Side-chain replacements in a minibinder against a Cellulomonas DUF6318 protein

The target was a DUF6318 domain-containing protein from Cellulomonas, and the sequence used may represent a single domain of it.

Target sequence: MTSGPDQDVTVAPTPPAALDGPATADNAMLVGKYFIQLIPYVIATGETAQWDALSGPDCKFCASARELGLEVATEGQRVTGGAIDVGFGHASEAEEEGVFSASIDYVEHPSQRIAADGTVLKDYPEATTARAHLELRWAEGSWKILGASSDDLGSA

The site lay mainly on beta strands, taking in target residues Asp85 to Phe88, Asp105 to Val107, Thr129, Arg131 and Asp152 to Gly154, along with neighboring loops and the helical Lys33. The binder was a helical protein of 66 residues.

Starting binder: MSMEEIWNEYIEMYKKYFKNNKKSKIKLLFFYYYPKLEELYLEGDDEEEMKELFEEFLEELEELIK

Backbone model:
């Protein structure tokens, strides 16, 4: 298992067995971790297939991250760094059947987004720790992310 | 220590640190080892590697809290 700031974000994270169910809180948490790990991959590569498979139709976070990944790819930009390591996660059943709420700690390592001409467009020089909050639904044999937000836990 | 005991102790230390410690290097250390130890625990077949990795973690943690 790889970890740390030097991970290659252009390598897709391994899909977990939890993607195939059953619909349990533990599997929701594992799918949530996988979805968070997909973020730097989508932004760095513009490869949206697995992201789209998990993105719920009304998930604004999902649409925003997707849009950024496509912008990077289509405008000839590149990303350095930005690897994510996930830590403690927990999920519980929500009131609606088949819906789960997950809370997942993670660190996002330093990163830059660079234009085609070499201009630094964004510079995030410090690792940041955060807690992601996800809602997930299992329906019709698959998971969908219904929404996501993040609480800043401070600079690392 | 068994794999279960190692994992439980690591998790308890992890939870304690996010309540009681603001040092960024310690947080980074926990995030570095978390996926590595979790994978070994879930696979369940390399107790010796898990022990060695946990000992490395403890040594690095001790240096940071010195």

All structures and binding effects described here were computed, not measured. Each mutant was built on the running best, initially the starting binder, and compared with it. The starting binder could not be placed reliably on the target, so none of its residues had contacts that could be assigned.

The first mutant carried L28V, in the binder's second helix. This replacement was predicted to yield a looser binder, and the placement stayed uncertain. Valine is shorter than leucine and branches next to the backbone, which may have suited the helix less well.

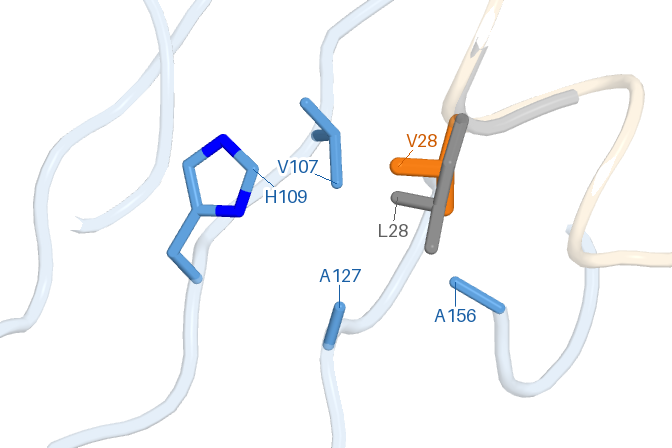
L28V near target Val107, His109, Ala127 and Ala156, with the old side chain in gray, the new one in orange and target residues in blue. Dashes in these pictures mark polar contacts in a single prediction; the text follows the consensus of the predictions, so the two can differ.

Y14V exchanged a first-helix aromatic residue, with no known target partner, for a small aliphatic one. Grafting it onto the running best loosened the predicted grip. No dependable binding mode emerged, so the loss of side-chain bulk was only a possible cause.

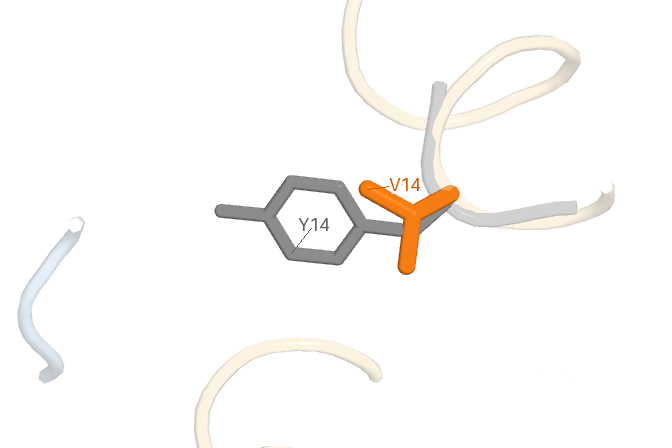
Y14V, with the old binder laid onto the new pose and no target residue close enough to be drawn.

Y32H put an imidazole in place of a second-helix tyrosine whose contacts were likewise undefined. The prediction was for poorer binding. The complex remained unresolved and offered no explanation.

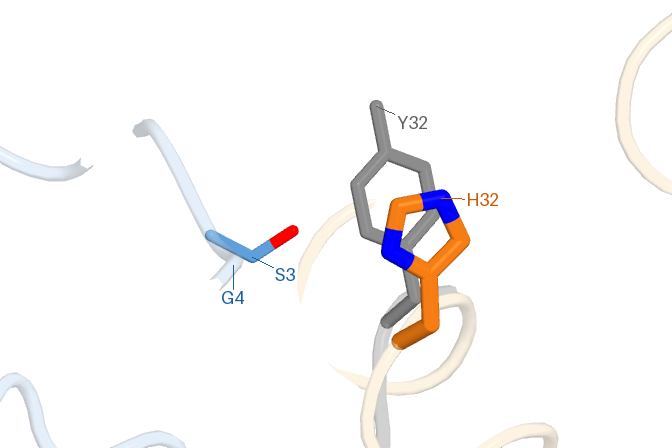
Y32H beside target Ser3 and Gly4.

L28I kept the size and hydrophobicity of binder Leu28 but moved its branch point. Against the running best, it likely lost on binding. Again no contacts could be trusted, but isoleucine and valine both branch at the beta carbon, which suggested that this shape was unfavorable here.

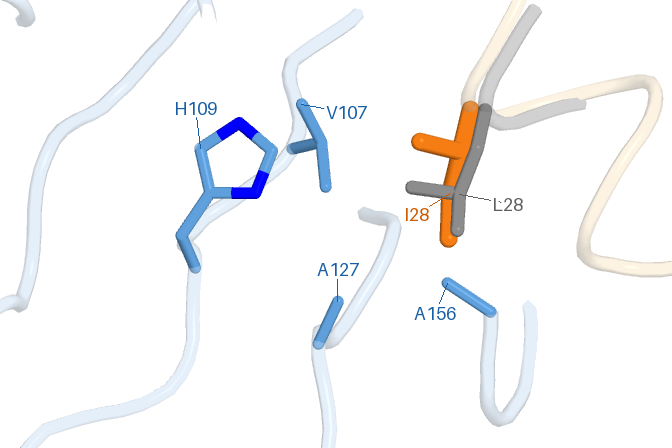
L28I near target Val107, His109, Ala127 and Ala156.

F31L replaced a second-helix phenyl ring, also without assigned partners, with an aliphatic group. The mutant underperformed the running best in the calculations. Its position on the target was uncertain, although the result hinted that hydrophobicity alone was not enough at this position.

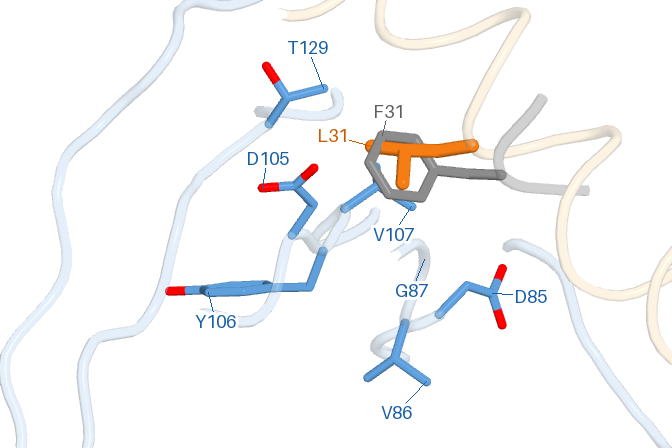
F31L with target Asp85 to Gly87, Asp105 to Val107 and Thr129.

Y32N reduced binder Tyr32 to a short polar amide. Carrying it, the binder was impaired in predicted binding and still had no settled orientation. Histidine and asparagine are both smaller and more polar than tyrosine, so the larger ring may have been useful to the fold or the interface.

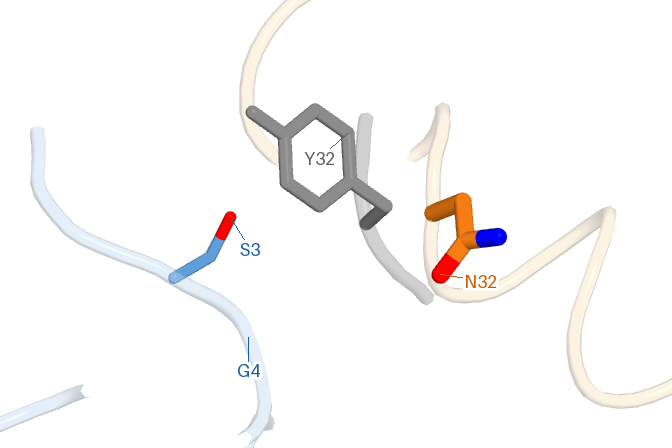
Y32N beside target Ser3 and Gly4.

F31Y added a hydroxyl to the ring of binder Phe31. It was expected to give a weaker binder. No reliable contacts were available to explain this, but an aromatic ring was evidently not sufficient, perhaps because the position had no room or partner for a polar tip.

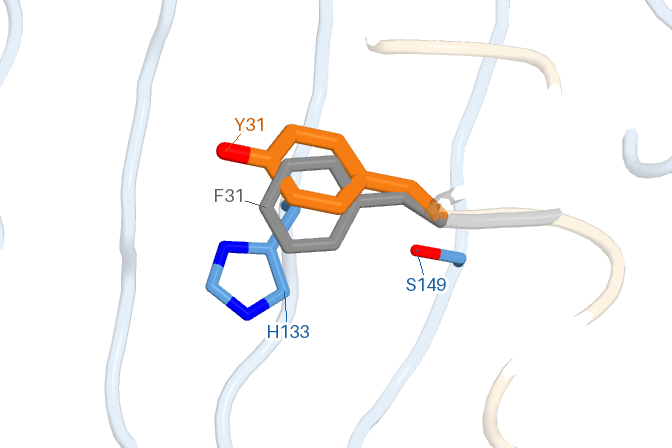
F31Y near target His133 and Ser149, with the old binder laid onto the new pose.

F31A cut the same side chain back to a methyl group. Introducing it weakened the modelled hold on the target, and the docking stayed ambiguous. Together with the leucine and tyrosine mutants, this suggested a preference for the particular shape of phenylalanine.

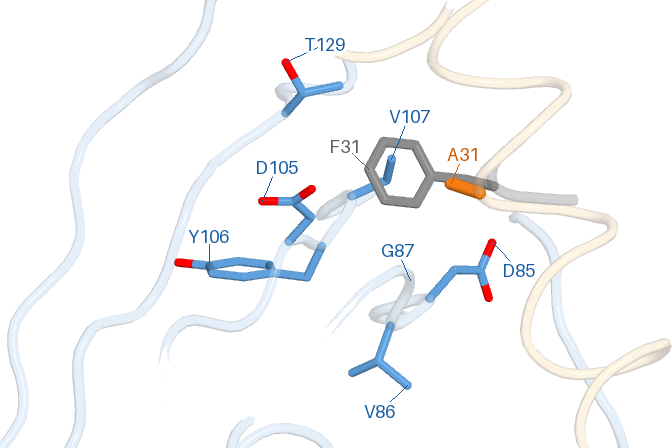
F31A with target Asp85 to Gly87, Asp105 to Val107 and Thr129.

K27Y exchanged a flexible, charged second-helix residue of undetermined contacts for an aromatic one. The likely result was no appreciable change in binding. The added ring did not settle the binder on the target, and the starting sequence remained the running best.

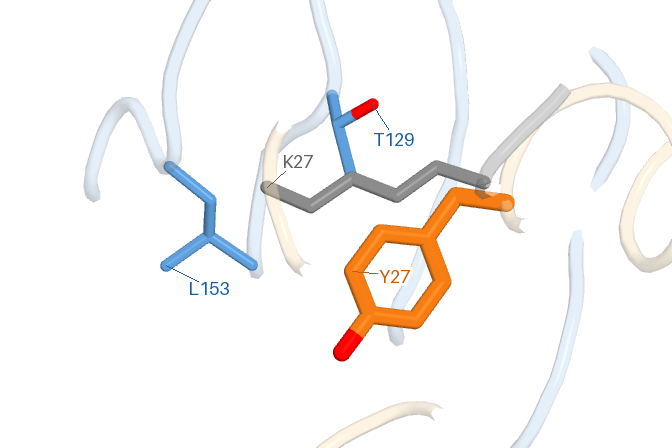
K27Y near target Thr129 and Leu153.

Y14W put an indole in place of binder Tyr14, which had no established contacts. Against the running best, it was predicted to win on binding by a wide margin. The binder now took up a defined position, with Trp14 resting against target Gly87, Phe88 and Asp105 and forming a hydrogen bond to Asp105. Glycine leaves a strand surface open, so the broad indole could probably lie close to it while offering its NH to the aspartate. Valine could have provided neither feature, and tyrosine has a smaller ring with its donor placed differently. Y14W was carried forward as the running best.

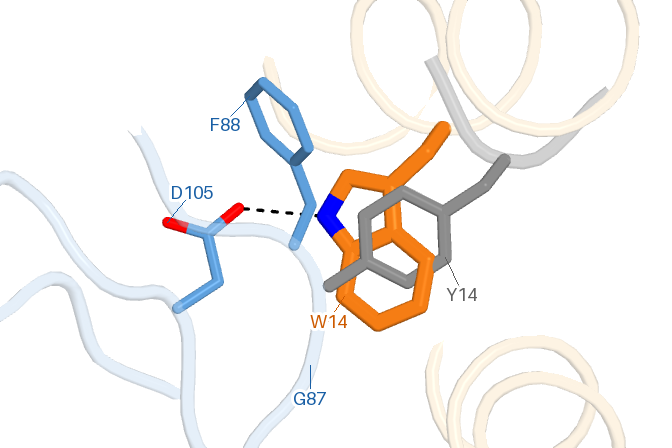
Y14W with target Gly87, Phe88 and Asp105.

K15V altered the next residue of the first helix, where the lysine lay against target Phe88. This mutant fell short of the running best in predicted binding. Val15 still touched Phe88, so the contacts alone did not account for the decline. The long lysine chain may have covered the ring better, or valine may have been less comfortable in the helix.

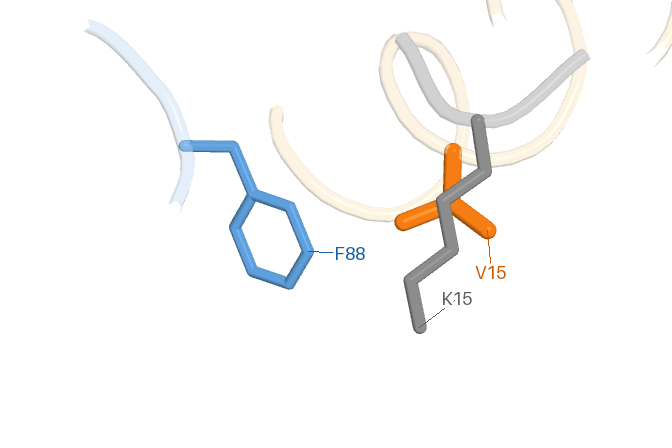
K15V beside target Phe88.

K23R changed a binder loop residue that contacted target Ser155, while preserving its positive charge. With it, the binder was greatly impaired in modelled binding. Arg23 made no persistent contact with the target, and the binder shifted position. The bulkier guanidinium group may have fitted poorly beside the target's C-terminal loop, where charge alone was apparently not enough.

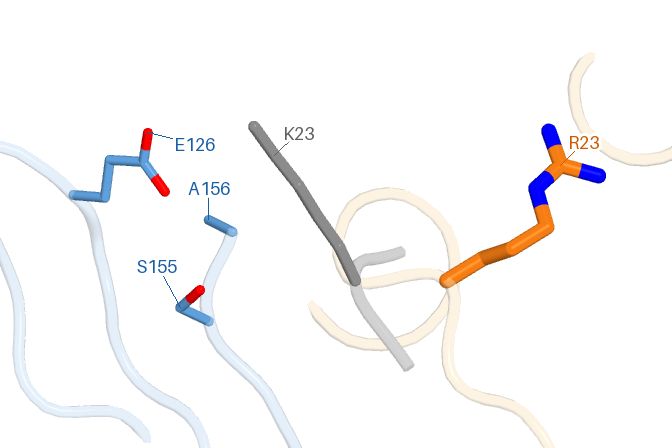
K23R near target Glu126, Ser155 and Ala156.

Y34S removed a second-helix ring that lay against target Gly87 and Phe88, from a residue that also formed a hydrogen bond with target Lys33. The replacement yielded a far looser binder in the prediction. The complex no longer had a well-defined arrangement, probably because serine was too short either to cover the strand or to reach the lysine.

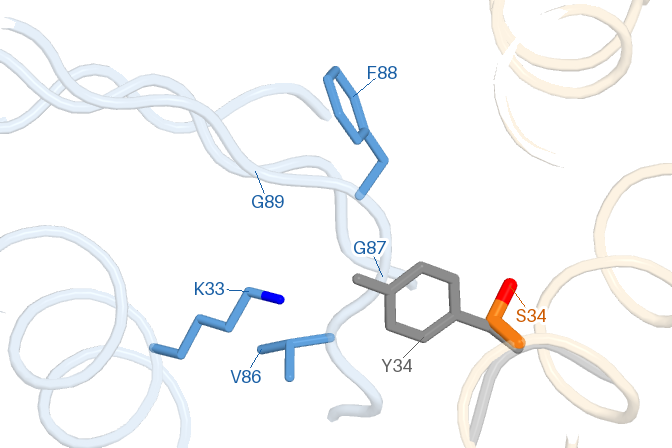
Y34S laid onto the earlier design's pose, with target Lys33 and Val86 to Gly89.

E60K reversed a charge in the binder's third helix, at a residue with no lasting target contact. Adding it to the running best greatly improved the predicted grip. Lys60 made no lasting contact either, so direct interactions did not explain the gain. The helix is rich in glutamate, and the lysine may have eased repulsion within it, or between the binder and a target that is acidic overall. The mutant, now bearing Y14W/E60K, became the running best.

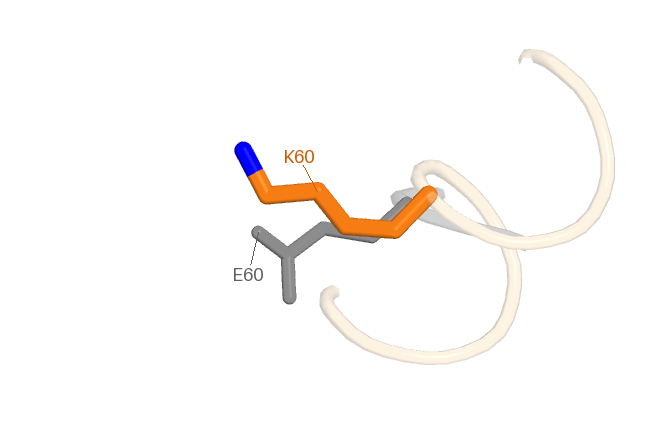
E60K, with no target residue close enough to be drawn.

Y34H placed a smaller ring where the binder's tyrosine met target Lys33, Gly87 and Phe88. The prediction was for much poorer binding. His34 still lay against Gly87 and Phe88 and made a hydrogen bond to the Gly87 backbone, but the bond to Lys33 was gone. Elsewhere, binder Trp14 lost both its hydrogen bond and its packing with target Asp105, and binder Phe18 also parted from that residue. New contacts from binder Ser24 to target Ala156, and from binder Tyr32 to target Ser3, including a backbone hydrogen bond, did not compensate. Taken with the serine mutant, this suggested that the full reach of tyrosine helped keep the interface in register.

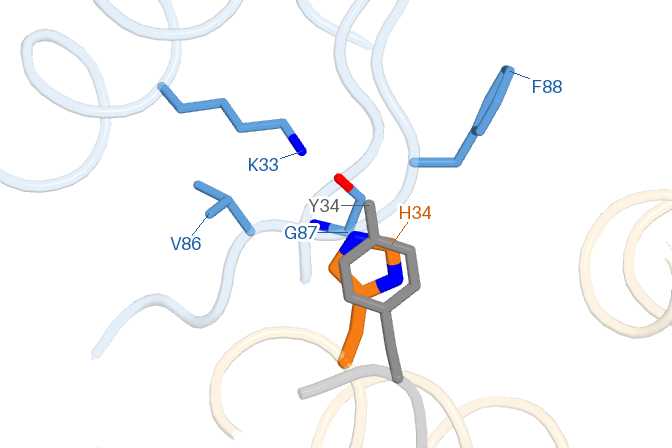
Y34H with target Lys33, Val86, Gly87 and Phe88.

F31N introduced a small amide at binder Phe31, which in the running best spread across target Asp85 to Gly87, Asp105 to Val107 and Thr129. The mutant was computed to lose heavily on binding, and it could no longer be placed with confidence. The phenyl ring probably filled a shallow patch spanning these strands that asparagine could not cover. That reading also fitted the earlier mutants, since alanine is too small, leucine is not flat and tyrosine adds a polar group.

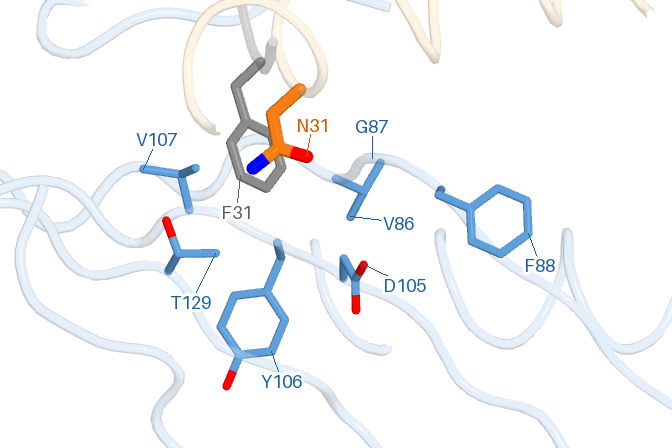
F31N with target Val86 to Phe88, Asp105 to Val107 and Thr129.

The best design overall was Y14W/E60K. It was predicted to bind far better than the starting binder, and its interface was modelled with confidence.

Final binder: MSMEEIWNEYIEMWKKYFKNNKKSKIKLLFFYYYPKLEELYLEGDDEEEMKELFEEFLEKLEELIK

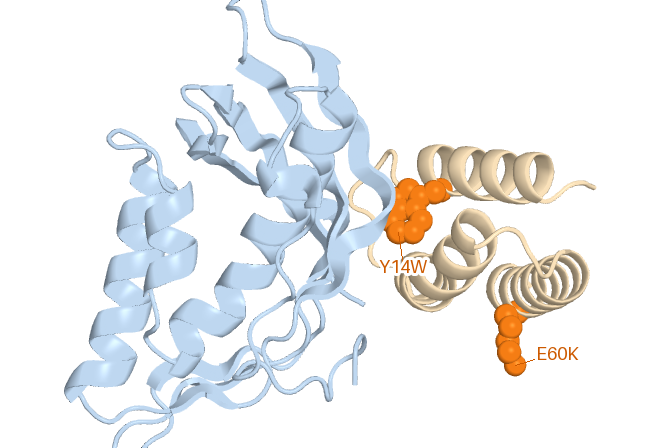
The whole final complex, with the target in pale blue, the binder in pale orange and the side chains that differ from the start as orange spheres.

The predictions favored three aromatic binder residues gathered around target Gly87. Position 14 called for tryptophan, which both covered the strand and formed a hydrogen bond to Asp105. Position 31 called for an unsubstituted phenyl ring across the neighboring strands, and position 34 for a tyrosine long enough to reach Lys33 while lying against Phe88.

Around this core, binder Ile11 and Lys15 rested on target Phe88, and binder Phe18 touched Asp105 and made a backbone hydrogen bond to Arg131. The target's C-terminal stretch, Leu153 to Ala156, was held by binder Asn21, Lys23, Ser24, Lys27 and Leu28, the last of which also met Ala127. Of these supporting positions, those tested favored lysine at 15 and 23 and leucine at 28. Away from the interface, lysine was strongly preferred to glutamate at 60, for reasons that remained uncertain.

The predictions argued against smaller side chains at 14, 31, 32 and 34, an added hydroxyl at 31, beta-branched residues at 15 and 28, and arginine at 23. The evidence at 28 and 32 was the least secure, because it came only from binders that could not be placed reliably on the target.